Editing a minibinder against a DUF922 protein

The starting design was a 63-residue minibinder that lay along an exposed strand of a DUF922 domain-containing protein from Adhaeribacter.

Target: MVTNLLFLILFLLNPFISDSKNPASATNEETGILWTNSRRLTWDDFKSPADEKESLHAMTSTNIAVKANCIGNQMRFEVKCVFVTKDSWTKNRMSHKLLAHEQMHFDLTEVHARLLRQKLNETAAVCGNSRLKLDPIVEKHFAAWKSEQDQYDEETNHGLLEEKQKVWEEKIANRLAQLESFSYRTYALK

Starting binder: MLRRVRIRKRIRDGDAELEIIPIADVPGDEDVDIELDEDEEDDVDDDPKNFTTIAVLSYKSKE

Here is the predicted structure of the unmutated complex.
């Protein structure tokens, strides 16, 4: 009996598996968690199987997703901060300290989402040839975000240095408060 | 005439490539801009009527 050849075809035709763009497209929330002040992560949110070949203990995947629309020849932007459940995993579901460290990766992503909302709001982009204005903004923002995420891990030694971890937690909380007017809910209502 | 601008970021192992795509007209009175296809796109576009994904910036922590 030989139905085994079909498995190979299925493997070749999967364009990233990201083909989820169609089925549950109206519910990106089920494949990711929109950042809110009250929604804290739990280990149940880390839905990817752990990579057994990796020496890492955990991986937090977050996205800053930018959408745009053109209204009256003016660009309008929507910026979502999303924890990507299907790309996040842990080998240690017992550590509350590790979970708190991962929560700060998500909170720091929201800080940078708010900074991007602020910058895009300052940019009076007209529709049409807006690409040249937006490219350097988004590239610079991405570089700053990645750099601060790496710095957070480096300074805290991945959350193992408790005093450094507390300093970062306070800094991130203060940054979020200073940028509250650019929270997703407040910003989208304007 | 209404026009969309799409900025898309492809994510690979903590390295990300930024791609910005001018996409799609809104029906009206004007020409149609040709959108650029993304073959490795994450497709986080969840608003097919009014908003189009223009960038996905991704970071994966490594613990």
């Amino acid at each position: 009996m030989v139905t085994n050849l079909l498995f190979l075809i299925l493997f070749l035709l999967n364009p990233f598996i990201s083909d989820s763009k169609n089925p549950a497209s109206a519910t990106n929330e089920e494949t990711g968690i929109l950042w809110t002040n009250s929604r804290r992560l739990t280990w149940d949110d880390f839905k990817s199987p752990a990579d057994e070949k990796e020496s890492l203990h955990a991986m937090t995947s977050t996205n800053i997703a930018v959408k745009a629309n053109c209204i009256g020849n003016q660009m309008r932007f929507e910026v979502k901060c999303v924890f990507v459940t299907k790309d996040s995993w842990t080998k240690n579901r017992m550590s509350h300290k590790l979970l708190a460290h991962e929560q700060m990766h998500f909170d720091l992503t929201e800080v940078h989402a708010r900074l991007l909302r602020q910058k895009l709001n300052e940019t009076a982009a007209v529709c049409g040839n807006s690409r040249l204005k937006l490219d350097p903004i988004v590239e610079k923002h991405f570089a700053a975000w990645k750099s601060e995420q790496d710095q957070y891990d480096e300074e805290t030694n991945h959350g193992l240095l408790e005093e450094k971890q507390k300093v970062w937690e306070e800094k991130i909380a203060n940054r979020l408060a200073q940028l509250e007017s650019f929270s997703y809910r407040t910003y989208a209502l304007k | 005439m209404l026009r969309r601008v799409r900025i898309r970021k492809r994510i690979r192992d903590g390295d990300a490539e930024l791609e910005i795509i001018p996409i799609a007209d809104v029906p009206g009175d004007e020409d149609v801009d040709i959108e650029l296809d993304e073959d490795e796109e994450d497709d986080v576009d969840d608003d097919p009527k009014n908003f189009t994904t223009i960038a996905v910036l991704s970071y994966k922590s490594k613990e």

The binder's fourth strand paired backbone to backbone with target residues T60 to A68, while its second strand rested against the target helix bearing D135, V138, E139 and F142. All structures and effects described here came from computation, not experiment. Each candidate was made from, and compared with, the best design so far, called the baseline.

The first candidate was E63D, at the binder's C-terminus. E63 had hydrogen-bonded to target H101, H105 and the A58 backbone, close to the acidic E102 and D153. According to the structural model, E63D greatly increased binding, and it entered the baseline. The pose shifted, and D63 kept those bonds while adding others to target H158 and the H57 backbone. The shorter side chain probably fitted the histidine cluster better, although the like charges remained nearby.

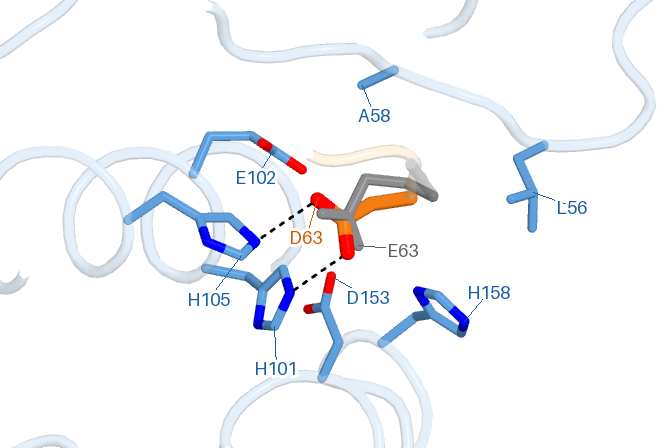
E63D with target A58, H101, H105 and H158, showing the old side chain in gray, the new one in orange and the target in blue. Each close-up shows one of several predicted models, with close polar atoms joined by dashes; only those that persist from model to model count as bonds in the text.

E17Y changed a second-strand glutamate that had only grazed target F142. Compared with the baseline, it was predicted to reduce affinity sharply. Y17 found no stable partner, and in the shifted pose binder K9 and I11 lost target E139, while binder A16 lost F142. The damage therefore seemed indirect.

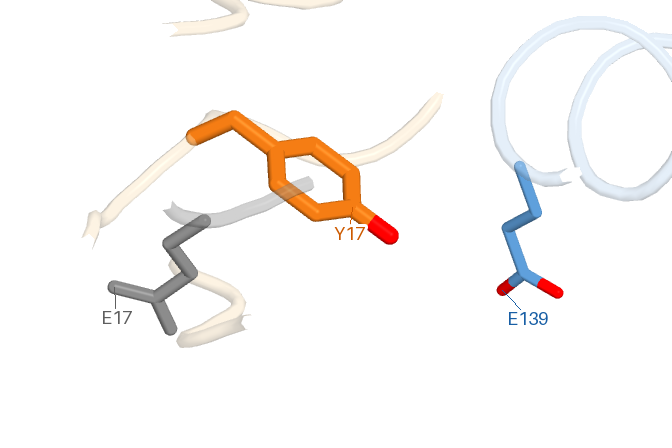
E17Y near target E139, with the old binder superposed on the new pose.

T53Y enlarged a fourth-strand residue that had brushed target V66 and K67. Following this edit, predicted binding was essentially unaltered, and the baseline stayed. Y53 paired with the target's A68 backbone, packed against L134 and hydrogen-bonded to D135. Other contacts rearranged, including the loss of binder I21 and I23 from target R131, which may have offset the gains.

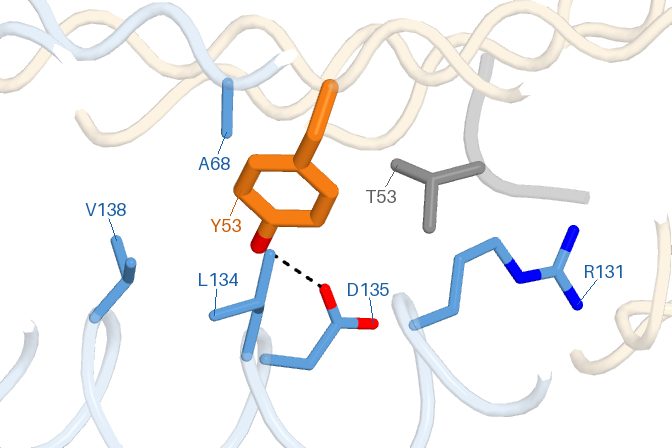
T53Y with target A68, L134 and D135, the old binder overlaid on the new pose.

I11S replaced a first-strand isoleucine that had rested on target E139 and F142. For this variant, the computed strength of binding shrank. S11 made no lasting contact, and binder L18 slipped off target V138. A small polar side chain probably could not cover this largely hydrophobic helix face.

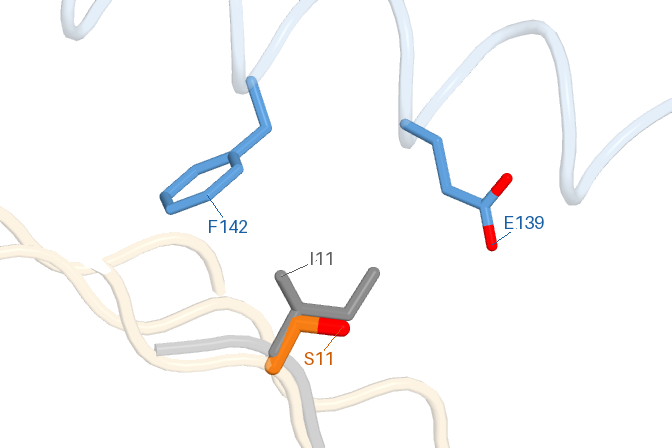
I11S beside target E139 and F142.

K9L altered a first-strand lysine that had formed a salt bridge with target E139. The variant's affinity was estimated to be far below the baseline's. It could not be placed reliably on the target, leaving its contacts uncertain. Leucine cannot pair with a carboxylate, so the missing charge was a plausible cause.

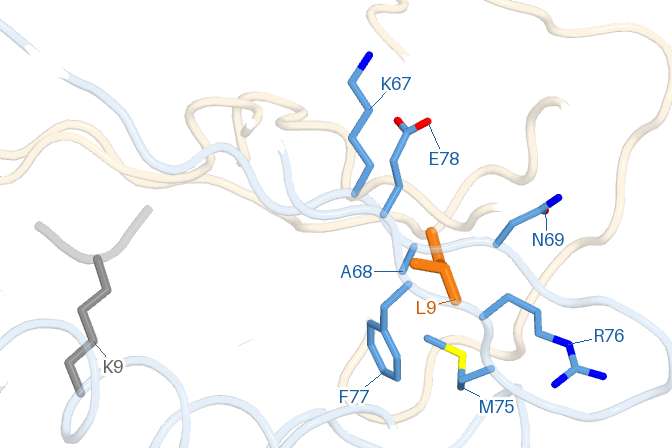
The K9L variant laid onto the earlier pose, with target K67, A68, N69 and F77 among the residues drawn.

Next came P22F, at a second-strand proline that had scarcely reached target R131. In the model, it appeared to enhance binding, and it joined E63D in the baseline. F22 packed against R131, plausibly because an aromatic ring suits arginine's flat, charged end. The pose also shifted: binder I7 and D42 engaged R131 in place of I21 and I23, and binder D47 bonded to the target's N129 backbone.

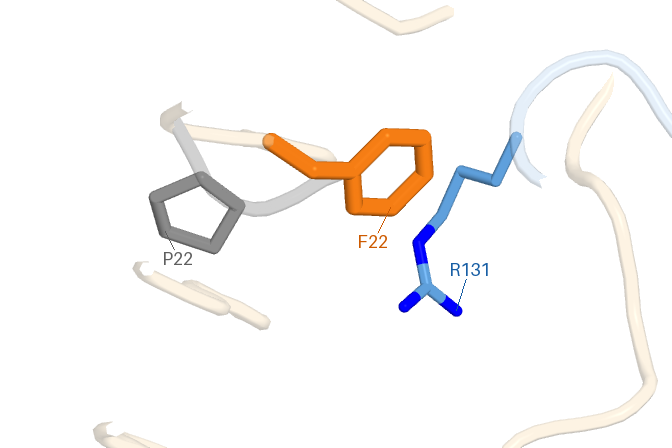
P22F beside target R131.

D43E lengthened a binder loop residue with no persistent target contact. According to the model, it left binding about the same, and it was not kept. E43 also stayed clear of the target, as might be expected for a conservative edit outside the interface, though binder I7 lost target R131.

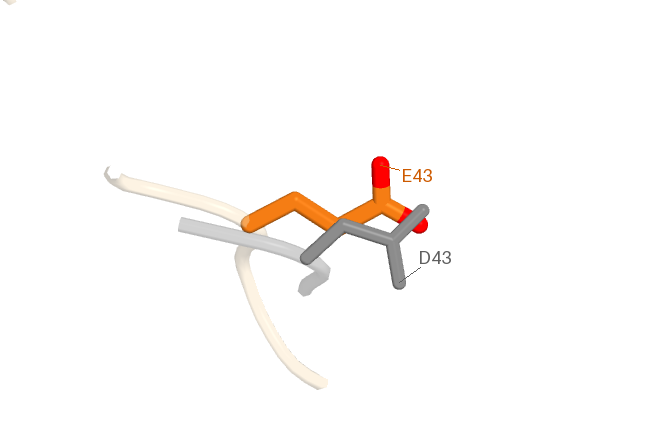
D43E, with no target residue close enough to draw.

E17S put a small side chain where glutamate had skimmed target F142. Relative to the baseline, it was predicted to reduce affinity greatly. S17 still skimmed F142, but the pose moved. Binder I7 and D42 left target R131 and binder D47 lost target N129, while binder F51 gained packing along the target strand.

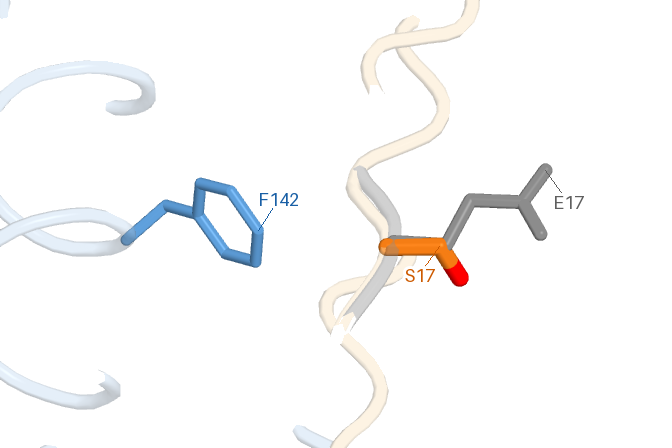
E17S beside target F142.

E17Q kept the shape of that lightly touching glutamate but removed its charge. Following the edit, modelled binding was reduced, though less than with serine. Q17 still grazed target F142, and the same R131 and N129 contacts disappeared. Tyrosine, serine and glutamine all lacked the negative charge, which may have helped organize the binder, but the residue's own target contacts did not explain the losses.

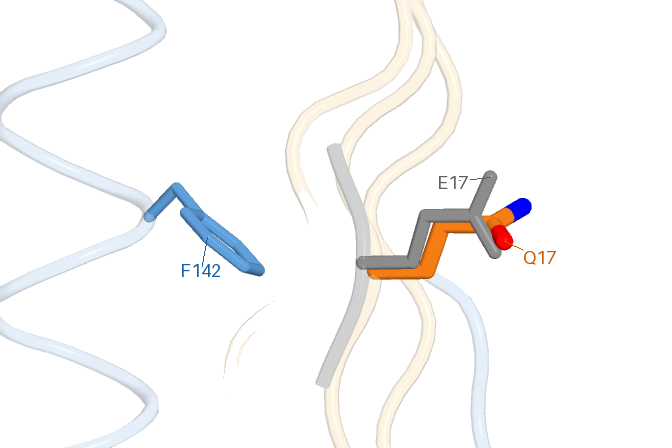
E17Q beside target F142.

Y59E replaced a fourth-strand tyrosine that had paired with the target's T62 backbone, packed on W145, K146, Q149 and D150, and hydrogen-bonded to D150. The predicted strength of binding persisted, and the baseline was retained. E59 kept the backbone pairing and the packing on W145 and Q149, but brought a like charge near D150. Those surviving contacts apparently mattered more than the ring.

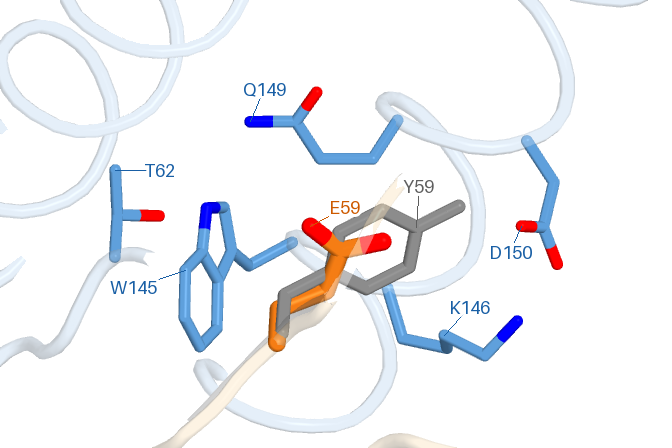
Y59E with target T62, W145, K146, Q149 and D150.

D42A removed the binder loop carboxylate that had formed a salt bridge with target R131. Affinity was estimated to be close to the baseline's, so the edit was set aside. A42 made only glancing contact with R131, suggesting that the bridge had contributed little.

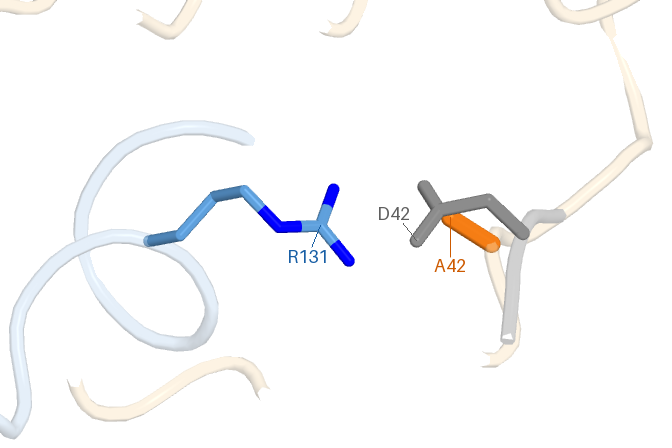
D42A beside target R131.

T53Y was then tried on the baseline containing F22, where T53 already paired with the target's A68 backbone. In the model it appeared to leave binding unaffected, and it was not adopted. Y53 kept that pairing, packed on target A68, R131 and L134, and bonded to D135. Binder I20, T52 and L57 each gave up packing, so tyrosine again seemed to trade contacts.

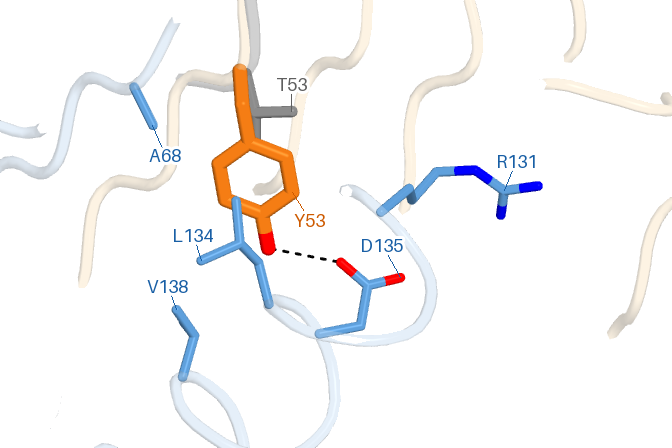
T53Y with target A68, R131, L134, D135 and V138.

S61A removed a hydroxyl from the binder's fourth strand, where serine had hydrogen-bonded to target H105 and the T60 backbone. According to the model, binding was largely unchanged, as was the baseline. A61 retained the strand pairing with T60 and the packing on H105, so the hydroxyl's bonds looked dispensable.

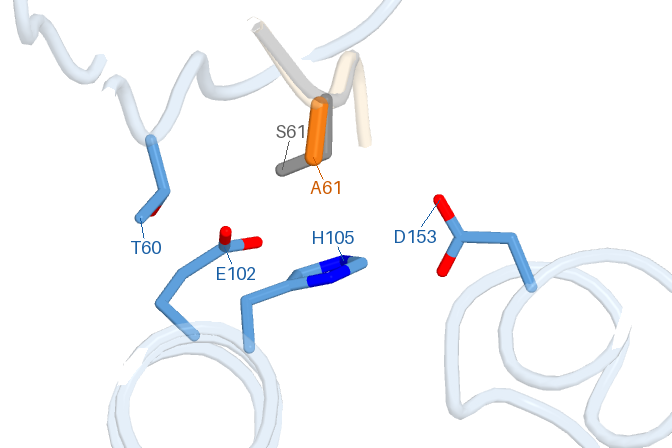
Binder edit S61A with target T60, E102, H105 and D153.

V56L enlarged a fourth-strand valine that had rested on target N63. It was predicted to preserve the baseline's affinity and was not carried forward. L56 also reached target A65, but binder F51 lost target M75 and binder L57 lost V138, possibly cancelling the benefit.

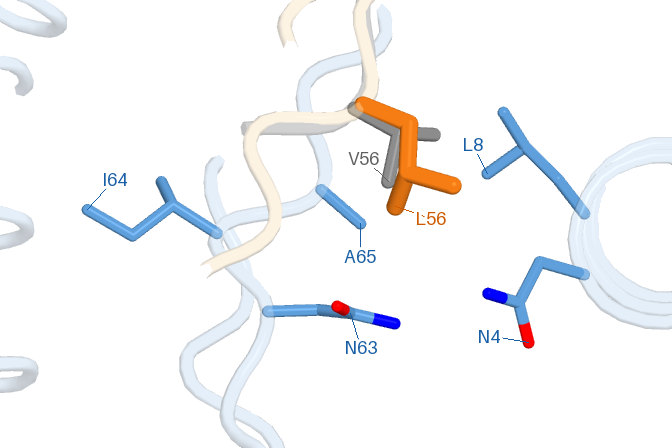
Binder edit V56L with target N63, I64 and A65.

D42Q put a neutral amide in place of the binder aspartate bridging to target R131. Following the edit, predicted binding was about the same, and the baseline stood. Q42 just reached target D135, while binder I7 and F22 came off R131. As with alanine, the salt bridge seemed optional, and the result cautioned against crediting any single R131 contact.

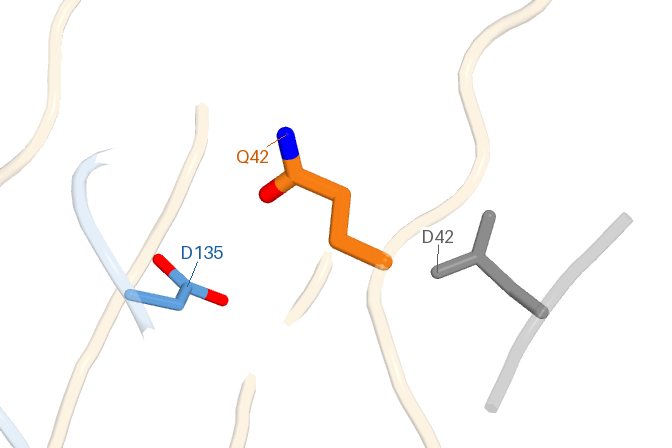
D42Q near target D135, with the old binder superposed on the new pose.

The best design overall was P22F/E63D, which had a confidently modelled interface and was predicted to bind far better than the starting design.

Final binder: MLRRVRIRKRIRDGDAELEIIFIADVPGDEDVDIELDEDEEDDVDDDPKNFTTIAVLSYKSKD

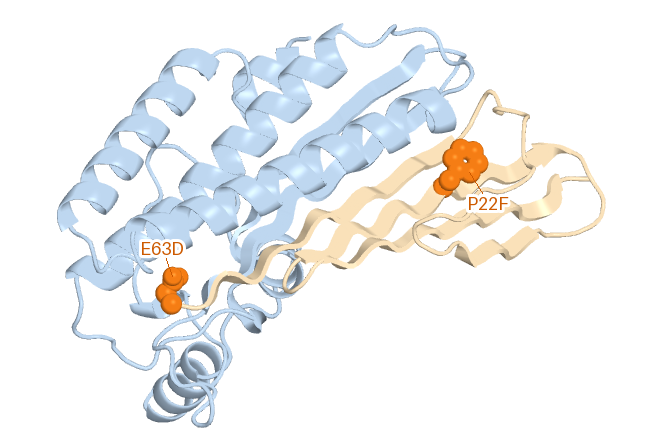
The final complex, with the target in pale blue, the binder in pale orange and the edited side chains as orange spheres.

The predictions favored a binder whose fourth strand paired with target T60 to A68 and ended in a short aspartate, D63, among target H101, H105 and H158. Along the target helix, they favored phenylalanine over proline at binder position 22 near R131, a positive K9 opposite E139 and a hydrophobic I11. Binder L18 and L57 supplied further nonpolar packing around target V138 and F142, although neither was edited. Binder positions 42, 43, 53, 56, 59 and 61 tolerated the substitutions tried, with no predicted gain from extra contacts. The edits to avoid were those that removed the charge of K9, made I11 small and polar, or replaced E17, which appeared to matter despite hardly meeting the target.